Side-chain replacements in a nanobody against a PD(D/E)XK endonuclease domain-containing protein

The target was a PD(D/E)XK endonuclease domain-containing protein from Chloroflexota.

Target sequence: MTINKTNAMQNGQGSPSILLLSKQKNSKKQGDIGLAIAIAWFEMNGYPTLIPLTDSQDYDLGIDLGHKIARVQVRTTYHKKESGVYKVNLAVSGGNRSGIGKIKYFDPQKVDYLFVVTETLEKYFIPSILIEARRVVTLSDKYAEYKVE

Starting nanobody, numbered sequentially along the chain: QVQLVESGGSLVQPGGSLRLSCAASGRTPFVRAKGWFRQAPGKEREFVAAINLNTGSTNYADSAKGRFTLSRDNTKNTVYLQMNSLKPDDTAVYYCAAGLPPDNARSPSQYEYWGQGTQVTVSS

This is the structural model for those sequences.
């Protein structure tokens, strides 16, 4: 009897998230997984989540603070620099999401937080006002204190 | 369930000092702002001091400036309010508040977590 190595991956090994994100060929599916992780994280930390009914907004998720709904953009990344630091694509292009075929850049005035999930399931919860980039942000040591568990 | 618990309130003479502390009971919530409010009998809850943990920015009510100091111990997830030169007007129930950074640090409605309060009485 040969134990199938694929079964070990499918049977929930100790780091299934690395396998899920790095093995996902469909970028939409990767985004769905990131959103699910963000929802779970916010709910576990006592922040009720809201999802917009349409997809034309600059944010993917709302969190209900009572006095306002904070707007959260959720991103996933598997683009790791040689230094081991992740790059996060903030710009959205193509499709019918928020515009007709044009590039939409990150706007810290329309989003209160960026929530990033890496391929290794590291999570960052970053106030948008601290993000100076509009197209790509590098998860350098500048953002280390916004890494969350 | 997250609950904030204040301690350190007591009776003290004018000119005295007290240190209030605020800690989470059970699981520590993820918060990036912490503050102190107080409420005297027959008055509205009023702002005392707050800190934005993302920026390090502090905000003190005029009545607290120069007398009260807000500090924290990250290893214990605890916020302290050191109150010096206490006056009878400082008599109140003091409440700890926490949450994500509010737009208006002085607004009680913009904090998500609250304690039950600790009584501070300043009288001769």
């Amino acid at each position: 009897m040969t134990i199938n190595k694929t079964n070990a991956m499918q049977n929930g090994q100790g780091s299934p998230s690395i396998l899920l994100l790095s093995k996902q060929k469909n970028s939409k599916k990767q985004g769905d997984i990131g959103l699910a992780i963000a929802i779970a994280w916010f709910e576990m930390n006592g922040y009720p989540t809201l999802i917009p009914l349409t997809d034309s907004q600059d944010y993917d998720l709302g969190i209900d603070l009572g006095h306002k709904i904070a707007r959260v953009q959720v991103r996933t990344t598997y683009h790791k620099k040689e230094s081991g630091v992740y790059k996060v694509n903030l710009a959205v292009s193509g499709g019918n999401r928020s515009g007709i075929g044009k590039i939409k850049y990150f706007d810290p005035q329309k989003v209160d937080y960026l929530f990033v999930v890496t391929e290794t399931l590291e999570k960052y919860f970053i106030p948008s006002i601290l993000i100076e980039a509009r197209r790509v942000v590098t998860l350098s040591d500048k953002y280390a204190e916004y890494k969350v568990e | 369930q997250v609950q904030l618990v204040e301690s350190g309130g007591s009776l003290v003479q004018p000119g005295g000092s007290l240190r209030l502390s605020c800690a989470a009971s059970g699981r520590t919530p993820f918060v990036r702002a912490k503050g102190w409010f107080r409420q005297a009998p027959g008055k509205e809850r009023e702002f005392v001091a707050a800190i934005n943990l993302n920026t390090g920015s502090t905000n003190y009510a005029d009545s607290a400036k120069g007398r009260f100091t807000l500090s924290r111990d990250n290893t214990k997830n605890t916020v302290y309010l050191q109150m010096n030169s206490l006056k009878p007007d400082d008599t109140a129930v003091y409440y700890c508040a926490a949450g994500l950074p509010p737009d208006n640090a002085r607004s009680p409605s913009q904090y998500e977590y609250w304690g039950q309060g600790t009584q501070v009485t300043v009288s001769s």

Nothing here was measured; all structures and outcomes are computed predictions.

(1) G99→P + D103→E, in the binder's CDR3, ranked far worse than the starting design, which remained the running best. Neither original residue had touched the target consistently, and the variant could not be placed reliably. Contacts did not explain the loss, although proline may have restricted a backbone that needed glycine's freedom.

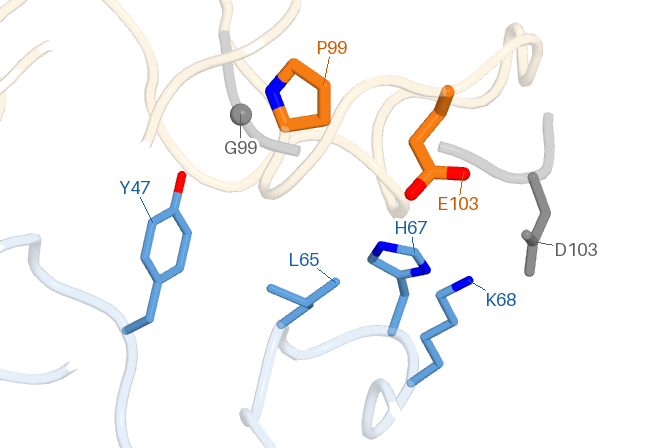
G99→P + D103→E overlaid on the earlier pose, with old side chains in gray, new ones in orange and target Y47, L65, H67 and K68 in blue. Here and below, any dashes link polar atoms that lie close in one sampled model; the description keeps to bonds found in a majority of the models.

(2) N54→F, in CDR2, scored far below the running best. The asparagine had only grazed target E145, and with phenylalanine no dependable binding mode emerged. A bulky nonpolar ring was probably a poor neighbour for that carboxylate.

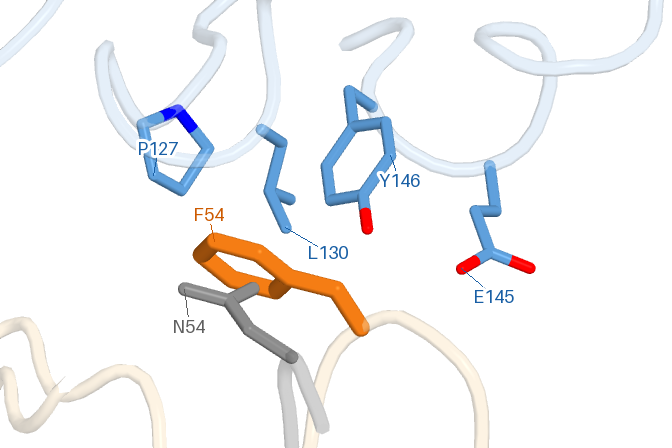
N54→F with target P127, L130, E145 and Y146.

(3) G99→K + P101→G, in CDR3, was predicted to be severely damaging. Neither position had held a lasting contact, yet the modelled complex became uncertain. An altered loop shape was a possible cause, attributable to either replacement or both.

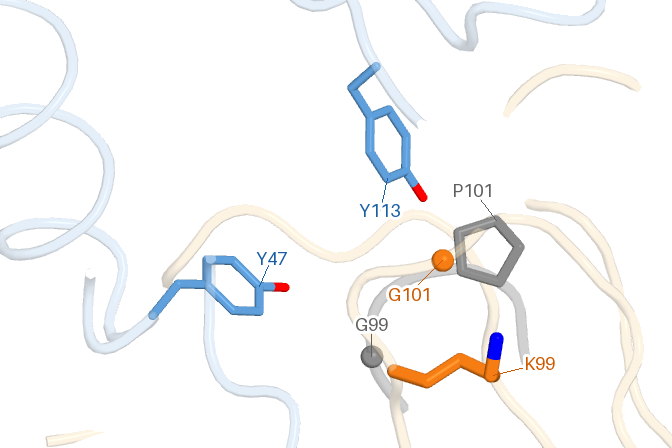
G99→K + P101→G overlaid on the earlier pose, with target Y47 and Y113.

(4) With L100→I, predicted affinity decreased sharply. This CDR3 leucine had rested against target Y47, Y113 and F125, whereas its isomer gave no trustworthy placement. The aromatic patch appeared sensitive to side-chain shape, since isoleucine is similarly hydrophobic but branches nearer the backbone.

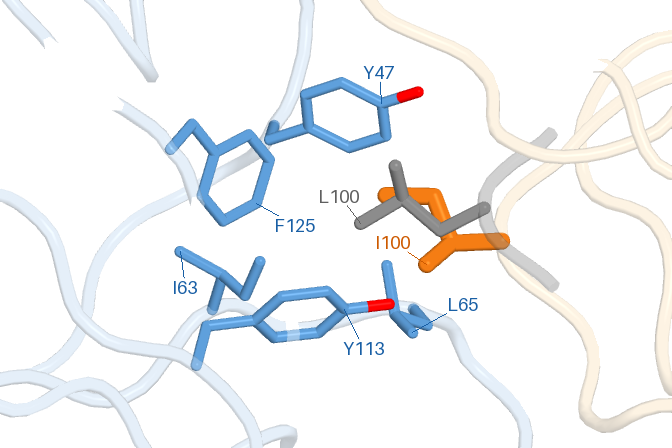
L100→I overlaid on the earlier pose, with target Y47, L65, Y113 and F125.

(5) R32→F + T55→S scored far above the starting design and became the running best. In CDR1, arginine had found no steady partner, while phenylalanine lay against target Y146 and V148. In CDR2, serine brushed target E145, where threonine had made no regular contact. Binder P101 also gained packing against target Y113, F125 and P127. Covering nonpolar surface with a ring plausibly helped, but this design did not separate the replacements.

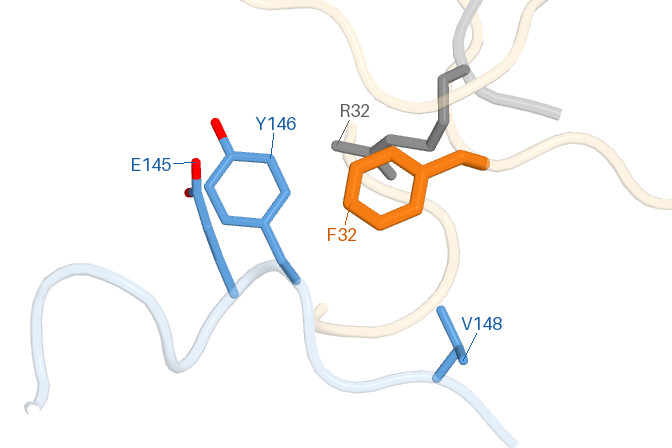
R32→F with target E145, Y146 and V148.

(6) P29→Q, in CDR1, ranked far worse than design 5. Proline had sat against target G46 and Y47, and glutamine left the binder's position unresolved. The compact ring may have both fitted this target loop and stiffened CDR1.

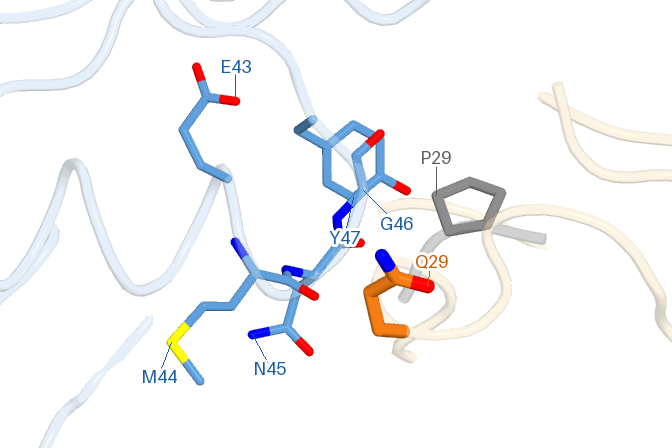
P29→Q overlaid on the earlier pose, with target N45, G46 and Y47.

(7) P29→S + Y113→F caused a large decrease in predicted affinity. The pair removed the proline beside target G46 and Y47 and the hydroxyl of the binder's own Y113, a CDR3 residue that had lightly touched target Y47 and L65. No credible complex resulted. Loss of the proline could have sufficed, given design 6, but the tyrosine's share was unknown.

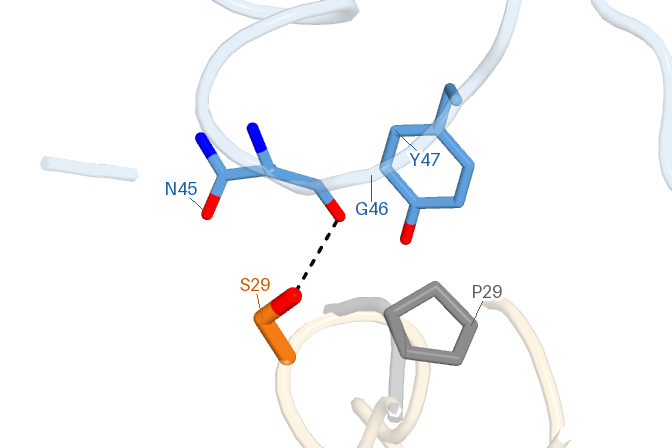
P29→S with target N45, G46 and Y47.

(8) N52→R + P102→A was predicted to be strongly advantageous over design 5, and both replacements were carried forward. In CDR2, asparagine had hydrogen-bonded to the backbone of target E145; the longer, positively charged arginine lay along that residue and formed a salt bridge with it. In CDR3, proline had skimmed target P127, L130 and Y146, whereas alanine settled against P127 and L130. Binder F32 added contacts with target F125 and P127, and binder N54 bonded to the backbone of target E145. Meanwhile, binder L100 lost target L65, and binder P101 lost target Y113 and F125. Charge pairing and a closer CDR3 fit may each have contributed.

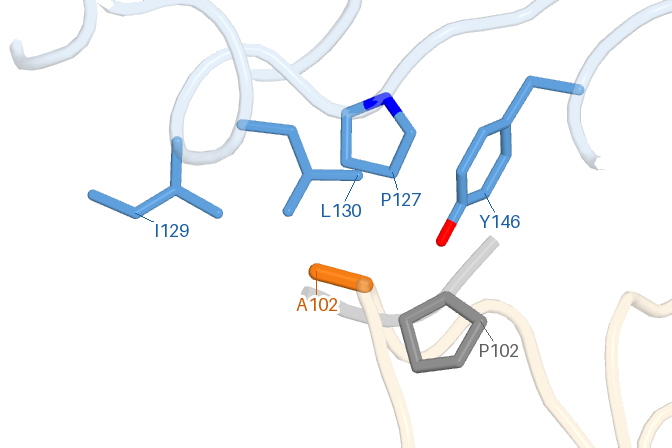
P102→A with target P127, I129, L130 and Y146.

(9) F30→L, in CDR1, scored below design 8. Leucine preserved the packing against target W41 and N45 and the hydrogen bonds from its backbone to target N45 and Y47, but no longer reached target F125 or V148. The smaller side chain seemed to fill this largely hydrophobic site less completely.

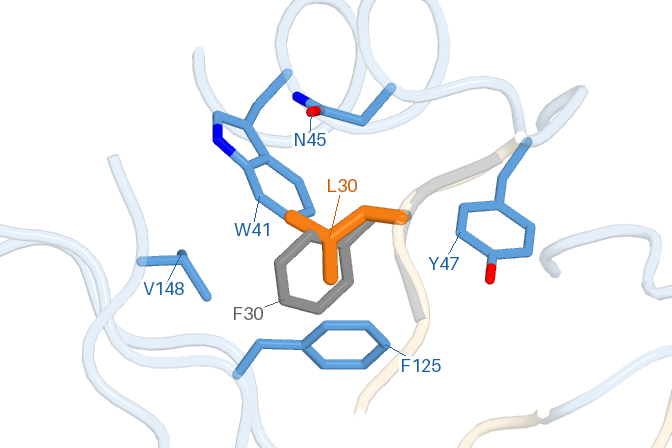
F30→L with target W41, N45, Y47, F125 and V148.

(10) The reversion F32→R ranked far worse than the running best. Ring contacts with target F125, P127 and Y146 gave way to contact with target E145 and hydrogen bonds to the backbone of E145 and K147. Binder E112 also parted from target H67. The polar bonds apparently could not replace nonpolar burial, which supported a major role for phenylalanine in design 5.

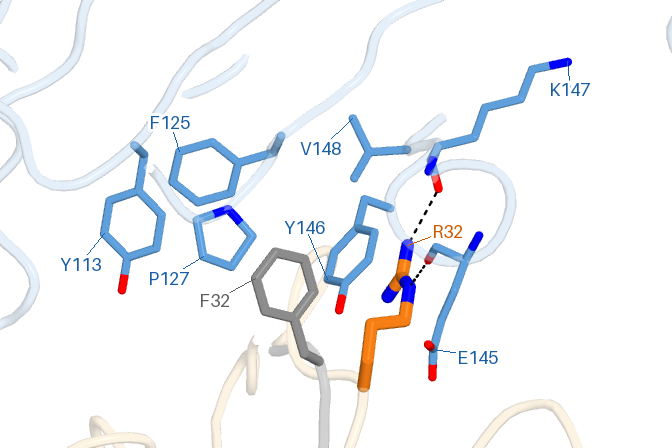
F32→R with target F125, P127, E145, Y146 and K147.

(11) Predicted affinity decreased steeply with L100→V. Leucine had spanned target Y47, Y113 and F125; valine retained only Y113, to which its backbone added a hydrogen bond. Together with design 4, this suggested that the patch needed leucine's reach and disfavored β-branching.

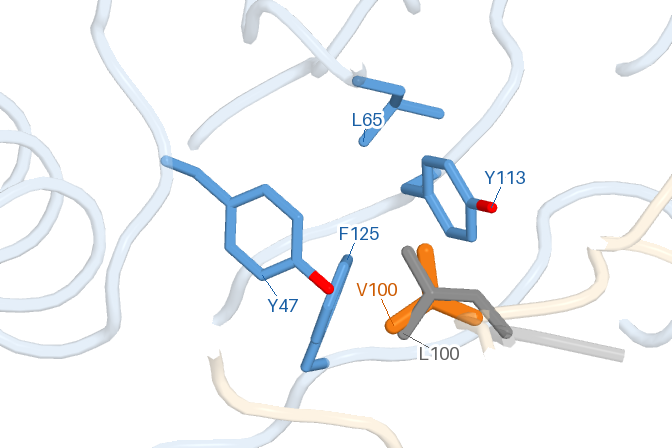
L100→V with target Y47, L65, Y113 and F125.

(12) L100→G + A102→F scored far below design 8. Glycine kept just a faint touch on target Y113 from leucine's aromatic contacts. Phenylalanine gave up alanine's packing against target P127 and L130 and merely grazed Y146, although binder P101 gained contact with target P127. Emptying the leucine site probably mattered, and the added ring may have been too large, but the effects were not separable.

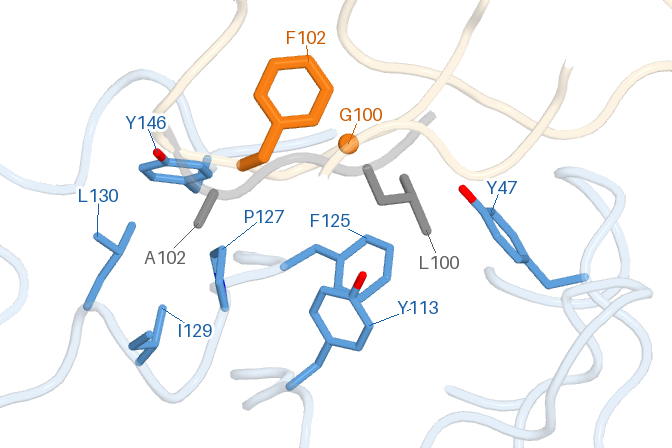
L100→G + A102→F with target Y47, Y113, F125, P127, L130 and Y146.

(13) P101→N, in CDR3, ranked better than design 8 and became the running best. Proline had scarcely met target Y146, while asparagine rested against target P127 and L130. Binder F32 gained target E145 and V148, and the backbone of binder L53 bonded to target E145. Binder F30 lost target F125, and binder F32 and A102 both lost target P127. Releasing the proline's constraint may have let the loops seat more favorably.

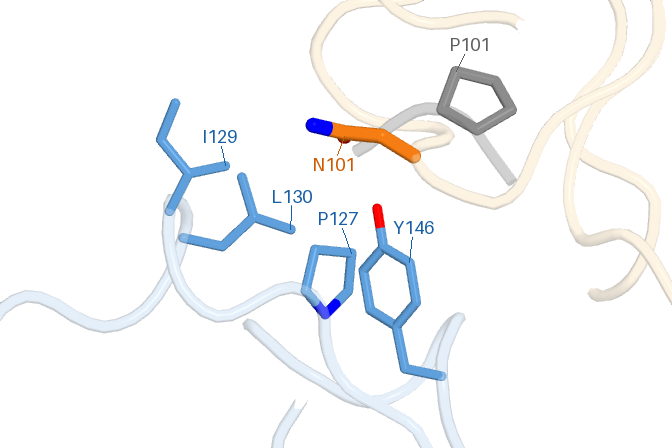
P101→N with target P127, I129, L130 and Y146.

(14) F30→G + L100→F was predicted to be highly damaging relative to design 13. Glycine made only glancing contacts where phenylalanine had packed against target W41, N45 and V148 and formed backbone hydrogen bonds. Binder F100 kept leucine's aromatic partners and added target L65. Binder P29 shifted its packing from target G46 and Y47 to W41 and N45, gaining a backbone bond to Y47, and binder L53 lost its bond to target E145. The contacts pointed toward position 30 as the cause, but L100→F was never tried alone.

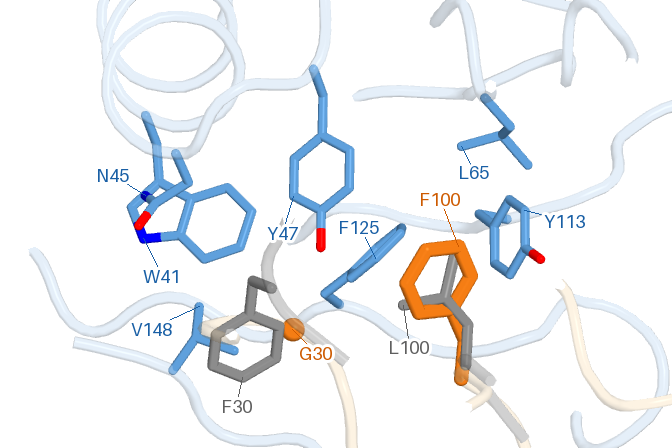
F30→G + L100→F with target W41, N45, Y47, L65, Y113, F125 and V148.

(15) P29→A + N101→V ranked far worse than the running best. The original residues had lain against target G46 and Y47 and target P127 and L130, respectively, and the variant had no well-defined position on the target. This matched the earlier losses of binder P29, leaving valine's own effect undetermined.

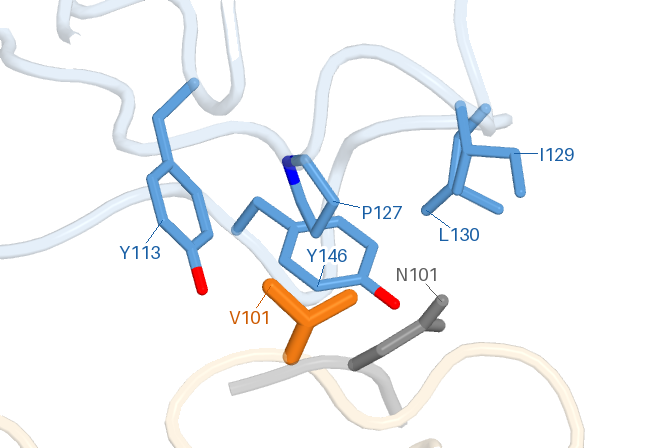
N101→V overlaid on the earlier pose, with target P127, L130 and Y146.

(16) A102→E scored far below design 13. Alanine had packed against target Y146 and bonded to it through its backbone; glutamate only brushed target P127, and the binder shifted. Binder F30 regained target F125 and binder R52 bonded to target Y146, but binder F32 lost target E145 and V148, and binder L53 lost its bond to E145. A long, charged side chain probably suited this mostly nonpolar surface poorly.

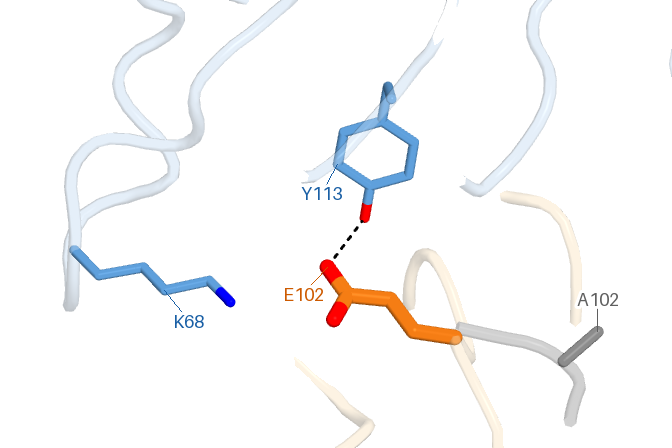
A102→E with the old binder overlaid on the new pose, beside target K68 and Y113.

Design 13 was the best overall, carrying R32→F + N52→R + T55→S + P101→N + P102→A. It ranked far better than the starting nanobody, and its interface was predicted with confidence.

Final sequence: QVQLVESGGSLVQPGGSLRLSCAASGRTPFVFAKGWFRQAPGKEREFVAAIRLNSGSTNYADSAKGRFTLSRDNTKNTVYLQMNSLKPDDTAVYYCAAGLNADNARSPSQYEYWGQGTQVTVSS

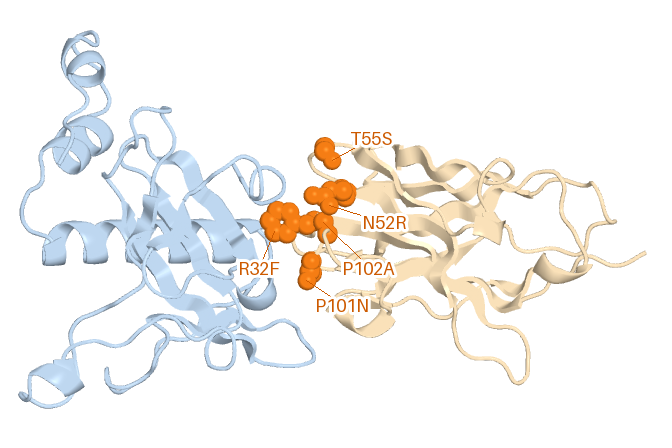
The final complex, with the target in pale blue, the binder in pale orange and side chains that differ from the start as orange spheres.

The predictions favored a binder with a closely fitted nonpolar centre: P29 against target G46 and Y47, F30 against target W41, N45 and V148, F32 against target F125, Y146 and V148, and L100 across target Y47, Y113 and F125. Beside it, they favored a polar CDR2 around target E145, with a salt bridge from R52 and hydrogen bonds from N54, S55 and the L53 backbone. In CDR3, the preferred combination placed N101 on target P127 and L130 and a small A102 on target Y146, while D103 met target L130 and Y146. Single replacements argued against glutamine at binder position 29, a smaller side chain at 30, arginine at 32, phenylalanine at 54, β-branching at 100 and glutamate at 102. Keeping binder G99 also appeared prudent, although it was replaced only in combination.